# Side-chain swaps in a minibinder against a KTSC domain-containing protein

The target is a KTSC domain-containing protein from Pseudomonadota.

Target sequence: MQSVSSKAIDAIGYDPTTQRLRIIFRQGRTYDYCGVPAHIYEQFLRAASKGGFFNTHIDGRYQC

Starting binder sequence: SRKRLEEIAELVYERMEKSDMARFLMMLDAISDGEDSASLRKKAKRFIRELGKKTGLKSEISSLSDDELSLLIDVLYEIMIQ

Folding the sequences together gives this model.
Amino acid sequence: MQSVSSKAIDAIGYDPTTQRLRIIFRQGRTYDYCGVPAHIYEQFLRAASKGGFFNTHIDGRYQC
Amino acid sequence: SRKRLEEIAELVYERMEKSDMARFLMMLDAISDGEDSASLRKKAKRFIRELGKKTGLKSEISSLSDDELSLLIDVLYEIMIQ
Repeated sequence: MQSVSSKAIDAIGYDPTTQRLRIIFRQGRTYDYCGVPAHIYEQFLRAASKGGFFNTHIDGRYQC
Repeated sequence: SRKRLEEIAELVYERMEKSDMARFLMMLDAISDGEDSASLRKKAKRFIRELGKKTGLKSEISSLSDDELSLLIDVLYEIMIQ
């Protein structure tokens, strides 16, 4: 798990072996995404806007 | 009125899907990051109208002014972070 500087997101975790992405929101809810390529995770971490990146590149694509 | 908006927000929160909660929170995060806020706020208002359809509150939400929609978004967020 990686702590992030974001108003909505508390932490982001990724397992490259299983390609499972986990997002923990500051209100305590946890969301999992499956089949996430490592380069998508790496880009997500580097994104200036995590919410913007999610809405463009992750939402609707990696449902478990 | 504010009380009516609070009642609508509580029903939306009670009825919305988990994936829609994540989408909503991510849209607000993007707005707070200082990207094209006008475009993102318009998308957030469109998203709230779609939530109204999904939660059986289409008439209630479609009757709201642009300012009332903005307040509804804020009230819904306040509920979610409690």

Every structure and outcome here is a computational prediction, and none was measured at the bench.

## Trial 1: Met21→Ile and Met26→Lys

With Met21→Ile and Met26→Lys modeled together, the complex is destabilized. In the parent (the best design so far), both sit on helix 2. Met21 only grazes the target's Arg29 and Tyr31, while Met26 nestles among its Ile9, Ile23, Phe25, Gly51 and Phe54. The variant cannot be placed reliably. A charge in that greasy pocket is the likely problem, though the two swaps aren't separated.

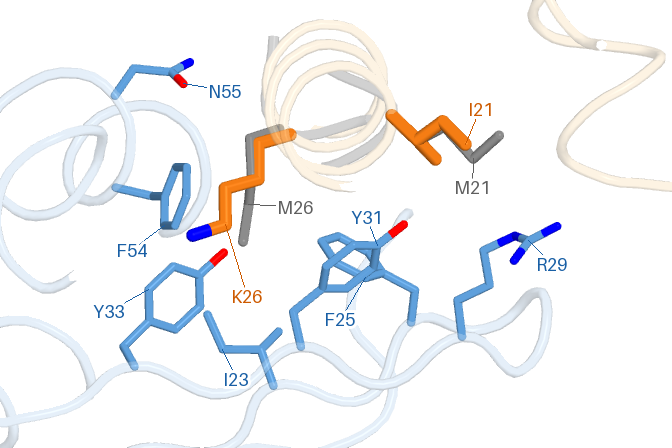
Met21→Ile and Met26→Lys laid onto the parent's pose near target Phe25, Tyr31 and Phe54, with old side chains gray, new ones orange and target residues blue. The close-ups each come from a single predicted structure, whose polar contacts are dashed; a bond that most other predictions lack is treated as absent in the text.

## Trial 2: Met26→Thr

Swapping in Met26→Thr leaves a weaker predicted binder, with no dependable pose. Threonine is short, polar and branched next to the backbone, so it probably cannot reach the target's Ile9 and Phe54 as methionine does.

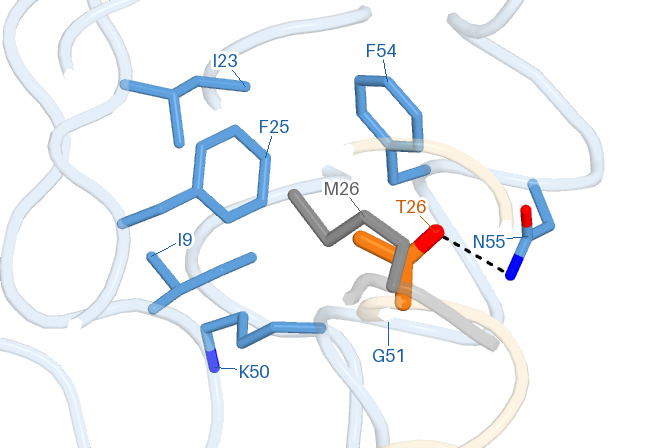
Met26→Thr with target Ile9, Phe25, Gly51 and Phe54.

## Trial 3: Leu25→Phe

The Leu25→Phe variant is predicted to bind about as well as the parent. The binder's Leu25, on helix 2, rests against the target's Phe25. An aromatic ring keeps that spot hydrophobic, but the variant's placement is too uncertain to say what it touches. Leucine stays.

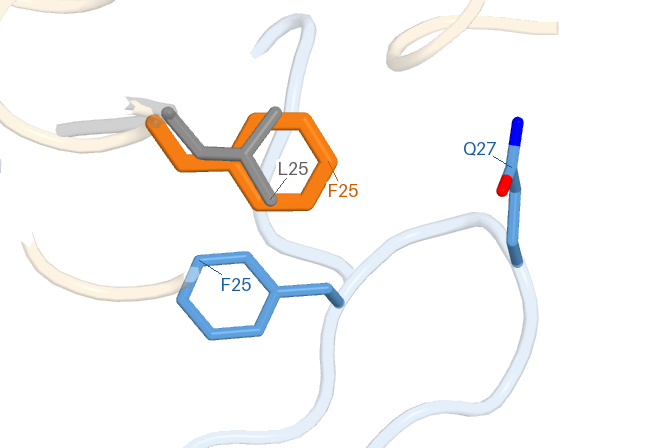
Leu25→Phe beside target Phe25 and Gln27.

## Trial 4: Leu25→Phe and Met26→Phe

Carrying Leu25→Phe and Met26→Phe, the binder forms a predicted interaction that roughly matches the parent's. No trustworthy pose emerges, and neither swap is kept. Still, phenylalanine at binder position 26 fares better than threonine, suggesting that the pocket cares about hydrophobic bulk.

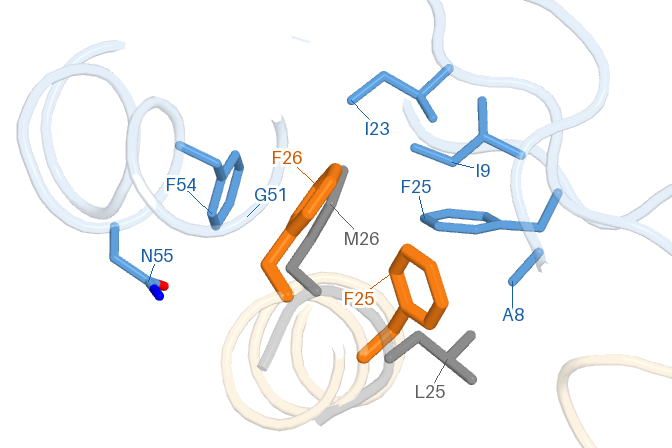
Leu25→Phe and Met26→Phe near target Ile9, Ile23, Phe25 and Phe54.

## Trial 5: Met27→Ile

When Met27→Ile is modeled, the complex is essentially unaffected. Old and new side chains alike only brush the target's Asn55 from helix 2, so there seems little to gain or lose. The parent stands.

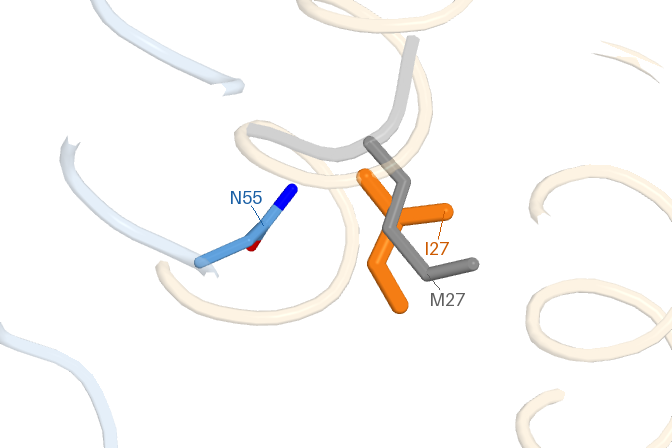
Met27→Ile next to target Asn55.

## Trial 6: Met26→Val

Met26→Val is expected to make the binder weaker, and its position on the target becomes uncertain. Valine has threonine's shape without the hydroxyl, so being nonpolar is apparently not enough. The side chain probably also needs the length to fill the pocket.

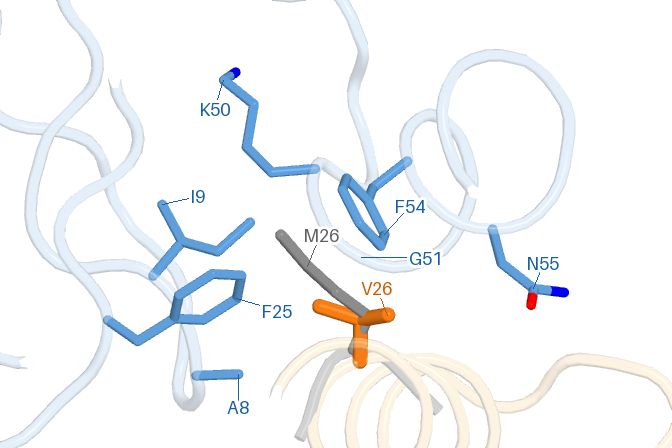
Met26→Val facing target Ile9, Phe25 and Phe54.

## Trial 7: Lys18→Pro

The Lys18→Pro variant comes out about as good a predicted binder as the parent. Lys18, early in the binder's helix 2, leans on the target's Tyr31 and makes a backbone hydrogen bond with it. Proline keeps the contact but loses the bond, at no evident net cost. Lysine is retained.

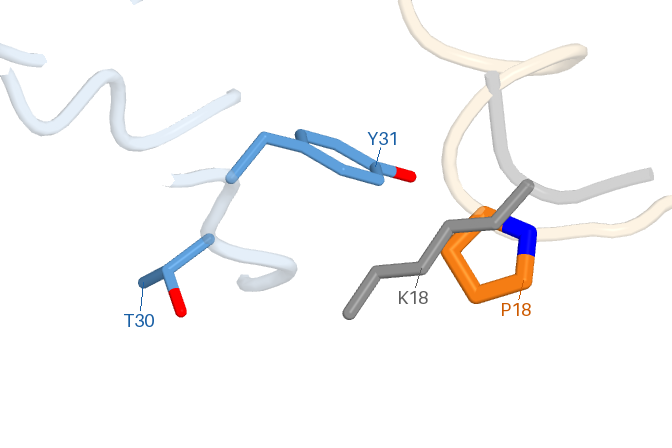
Lys18→Pro beside target Thr30 and Tyr31.

## Trial 8: Met26→Tyr and Glu35→Gln

With Met26→Tyr and Glu35→Gln, the modeled interaction is weaker than the parent's. Glu35, in the binder's loop after helix 2, touches and hydrogen-bonds to the target's Ser49. The variant has no reliable pose. Burying tyrosine's hydroxyl in the hydrophobic pocket could be costly, but the loss of Glu35's charge may also matter.

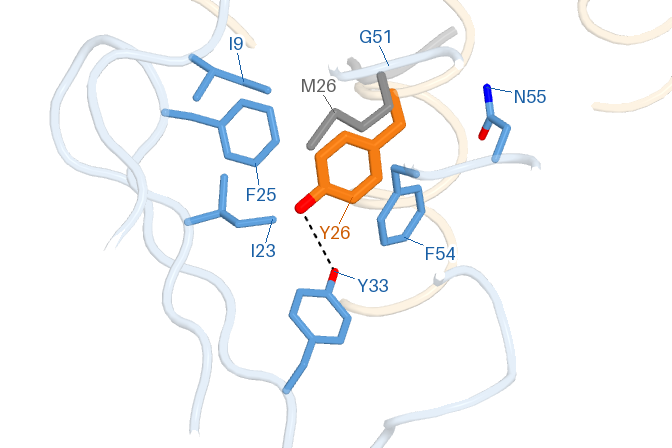
Met26→Tyr among target Ile9, Phe25, Tyr33 and Phe54.

## Trial 9: Ala22→Phe

Modeling Ala22→Phe leaves the complex about as stable as before. The binder's Ala22, on helix 2, sits against the target's Phe25 and Tyr31. Another ring might seem a natural partner for them, but it brings no gain and its placement is unresolved. The swap is dropped.

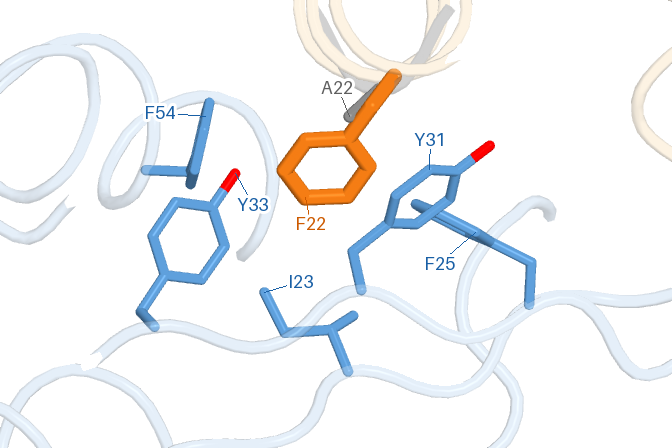
Ala22→Phe near target Phe25, Tyr31 and Phe54.

## Trial 10: Asp33→Glu and Glu35→Ser

Swapping in Asp33→Glu and Glu35→Ser gives a roughly equal predicted binder. In the parent, Asp33 on helix 2 and Glu35 both hydrogen-bond to the target's Ser49. The replacements could do so too, but the pose is too doubtful to tell, and neither is carried forward.

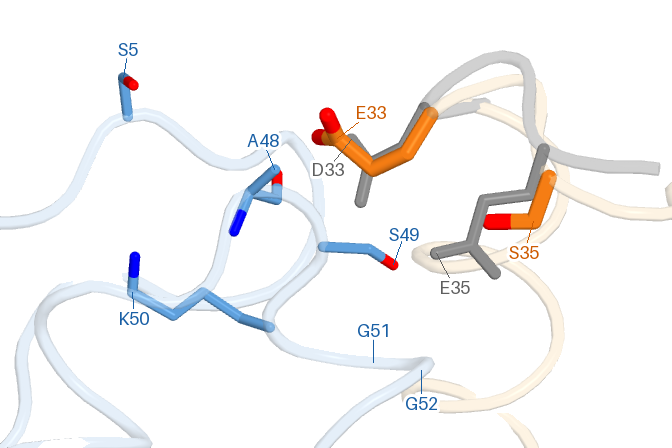
Asp33→Glu and Glu35→Ser around target Ala48, Ser49 and Lys50.

## Trial 11: Glu35→Tyr

The Glu35→Tyr variant is a better predicted binder than the parent. Where glutamate engaged the target's Ser49, tyrosine lies against its Gly52 and hydrogen-bonds to its Thr56. Glycine has no side chain, so it plausibly offers a flat surface for the ring.

Other contacts shift too. The binder's Tyr13, Ser19 and Met21 now meet target Gln27, Tyr31 and Phe25, respectively. The hydrogen bonds from binder Tyr13 to target Arg29 and from binder Lys18 to target Tyr31 disappear, as does Met26's contact with target Ile23. This variant becomes the parent.

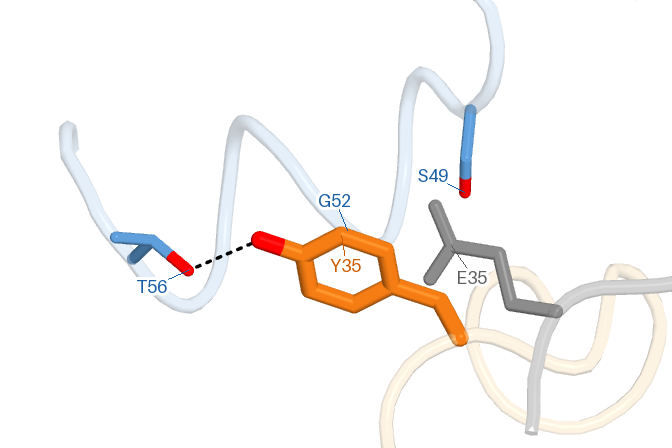
Glu35→Tyr with target Ser49, Gly52 and Thr56.

## Trial 12: Ser32→Ala

Carrying Ser32→Ala, the binder is computed to hold the target about as well as the parent does. Neither residue at this helix 2 position makes a lasting target contact, which fits the lack of effect. Serine stays.

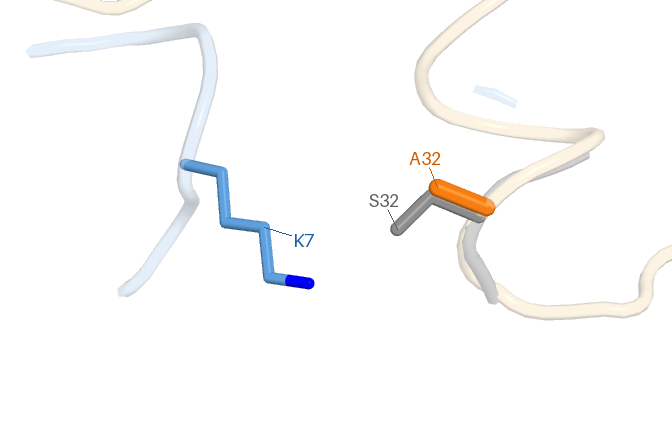
Ser32→Ala with target Lys7.

## Trial 13: Asp33→Tyr and Ile79→Lys

When Asp33→Tyr and Ile79→Lys are modeled, the complex is destabilized. In the parent, Asp33 hydrogen-bonds to the target's Ser49, and Ile79 on helix 5 makes a backbone hydrogen bond with its Gln27. The variant cannot be positioned with confidence. Either the bulky ring or the new charge could be responsible.

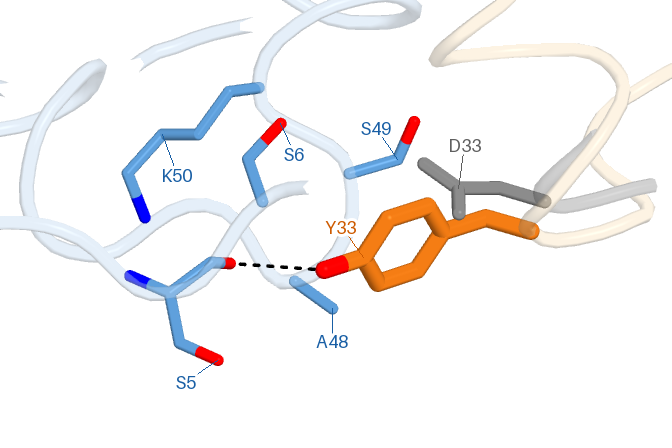
Asp33→Tyr near target Ser6, Ala48 and Ser49.

## Trial 14: Ala22→Pro

Swapping in Ala22→Pro leaves a far stronger predicted binder. Proline keeps alanine's contacts with the target's Phe25 and Tyr31 and also reaches its Phe54. The binder's Tyr13 regains its hydrogen bond to target Arg29, and Lys18 its backbone bond to target Tyr31. The binder's Met21 now touches that tyrosine, while Ser19 lets go.

Proline often disrupts helices, but its compact ring sits well against aromatic faces, and its rigidity may settle this early stretch of helix 2. Phenylalanine gave no gain here on the earlier parent, so shape probably matters more than size. Pro22 joins Tyr35 in the new parent.

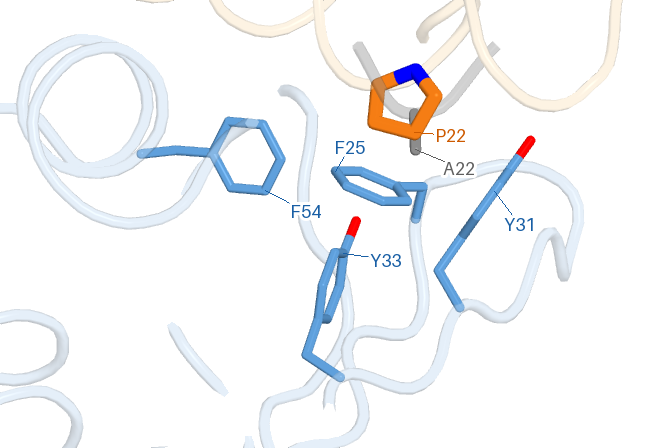
Ala22→Pro among target Phe25, Tyr31, Tyr33 and Phe54.

## Trial 15: Lys18→Leu and Ile79→Val

The variant with Lys18→Leu and Ile79→Val is a far worse predicted binder than the parent. Leu18 keeps the backbone bond to the target's Tyr31 but leans on its Arg29 instead. The binder's Tyr13, on helix 1, loses its hold on Arg29 and its hydrogen bond to target Gln27. Val79 has no steady contact, so the backbone bond from that position to Gln27 goes too. New hydrogen bonds from binder Asp29 to target Ser6 and Lys7, and a Met26 contact with target Ile23, evidently don't compensate.

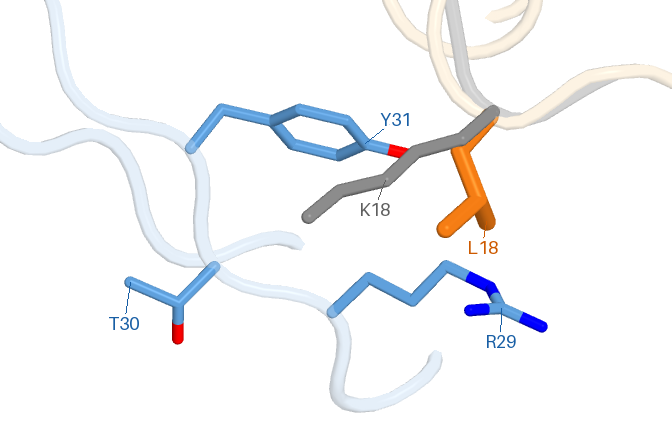
Lys18→Leu beside target Arg29, Thr30 and Tyr31.

## Trial 16: Lys18→Leu

With Lys18→Leu alone, the predicted interaction is weaker than the parent's. Leucine again moves onto the target's Arg29, and the binder's Tyr13 again loses its contacts with Arg29 and Gln27. Leucine therefore seems to displace a useful neighbor. The drop is smaller than in trial 15, implying that Val79 adds to the damage in that setting.

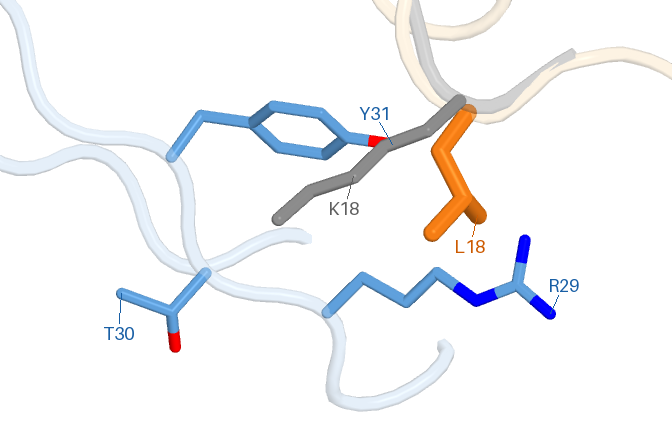
Lys18→Leu on its own, with target Arg29, Thr30 and Tyr31.

## Trial 17: Val12→Met and Pro22→Ala

Modeling Val12→Met with Pro22→Ala destabilizes the complex. Binder position 12, on helix 1, has no steady target contact either way. Ala22 no longer reaches the target's Phe54, Lys18 loses its backbone bond to target Tyr31, and Met21 comes away from target Phe25 and Tyr31. The binder's Ser19 picks up target Tyr31, and Met26 picks up target Phe44 and Lys50. This largely reverses trial 14, pointing to the missing proline.

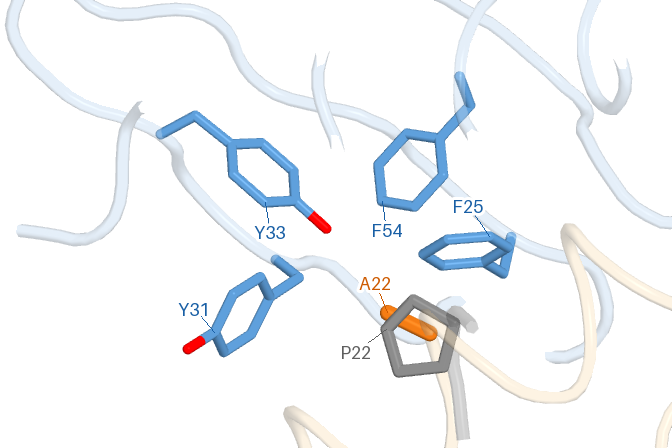
Pro22→Ala facing target Phe25, Tyr31 and Phe54.

## Trial 18: Ile79→Val and Ile81→Thr

Swapping in Ile79→Val and Ile81→Thr, both on helix 5, gives a stronger predicted binder. Val79 only skims the target's Gln27, without the former backbone bond. Thr81 does what isoleucine did, resting on the target's Lys7 and Ala8 and making a backbone hydrogen bond with its Arg26. The contacts don't explain the gain, and neither swap can be credited alone. Both enter the parent.

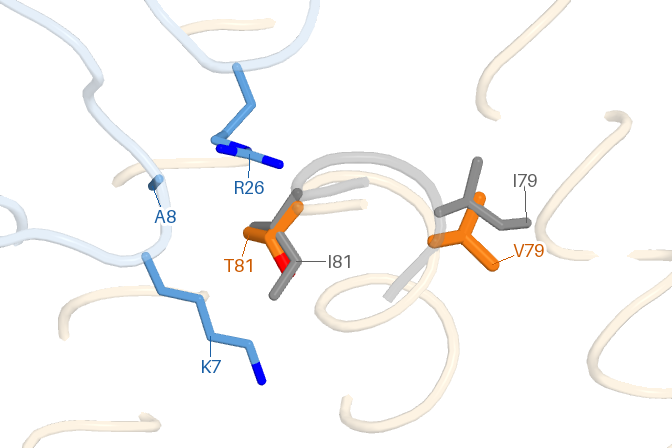
Ile79→Val and Ile81→Thr near target Lys7, Ala8 and Arg26.

## Trial 19: Pro22→Ala and Met27→Thr

The variant with Pro22→Ala and Met27→Thr is predicted to bind far worse than the parent. Thr27, like methionine, only brushes the target's Asn55. Ala22 loses target Phe54, and the binder's Lys18, Ser19, Met21 and Met26 rearrange as in trial 17. That repeat implicates losing the proline, though threonine, a poor helix former, may contribute.

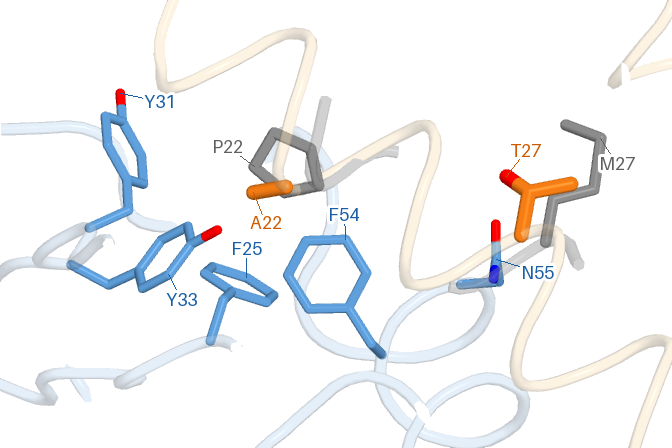
Pro22→Ala and Met27→Thr with target Phe25, Tyr31, Phe54 and Asn55.

## The resulting design

The best design is the trial 18 variant, carrying Ala22→Pro, Glu35→Tyr, Ile79→Val and Ile81→Thr. It is predicted to bind far better than the starting design, and its interface is modeled with confidence.

Final binder sequence: SRKRLEEIAELVYERMEKSDMPRFLMMLDAISDGYDSASLRKKAKRFIRELGKKTGLKSEISSLSDDELSLLIDVLYEVMTQ

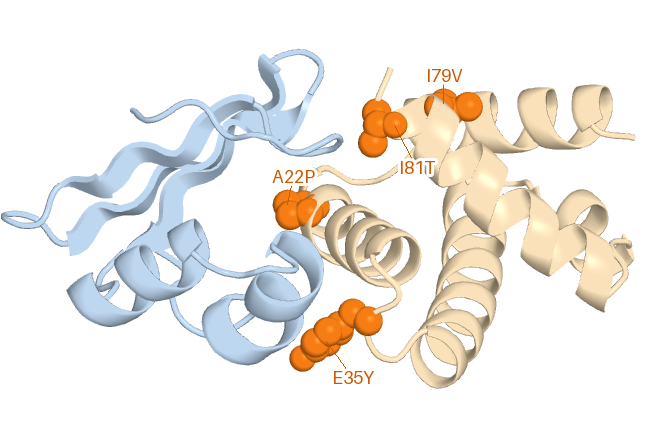
The final complex, with the target pale blue, the binder pale orange and the side chains that differ from the start as orange spheres.

## What this target wants from a binder

The predictions favor a hydrophobic center on binder helix 2. Proline at 22 fits against the target's Phe25, Tyr31 and Phe54, flanked by the binder's Met21 and Leu25. Position 26 appears to need a long nonpolar side chain for the target's Ile9, Phe25, Gly51 and Phe54. Methionine serves, and phenylalanine may be tolerated.

At one edge, the models favor keeping binder Tyr13 on target Gln27 and Arg29, Lys18 on target Tyr31, and Arg23 in a salt bridge with target Asp59. At the other, the binder's Asp29 and small Ala30 lie against target Gly51, and Asp33 hydrogen-bonds to target Ser49. Tyrosine is preferred at 35, where it ends up covering target Ser49 and Gly52.

On helix 5, Val79 and Thr81 are favored as a pair. The binder's Tyr77 and Thr81 meet target Lys7, while Thr81 and Gln82 make backbone hydrogen bonds with target Arg26 and Gln27, respectively.

The predictions argue against short branched residues at binder position 26, and less certainly against lysine or tyrosine there. They also disfavor leucine at 18 and a return to alanine at 22.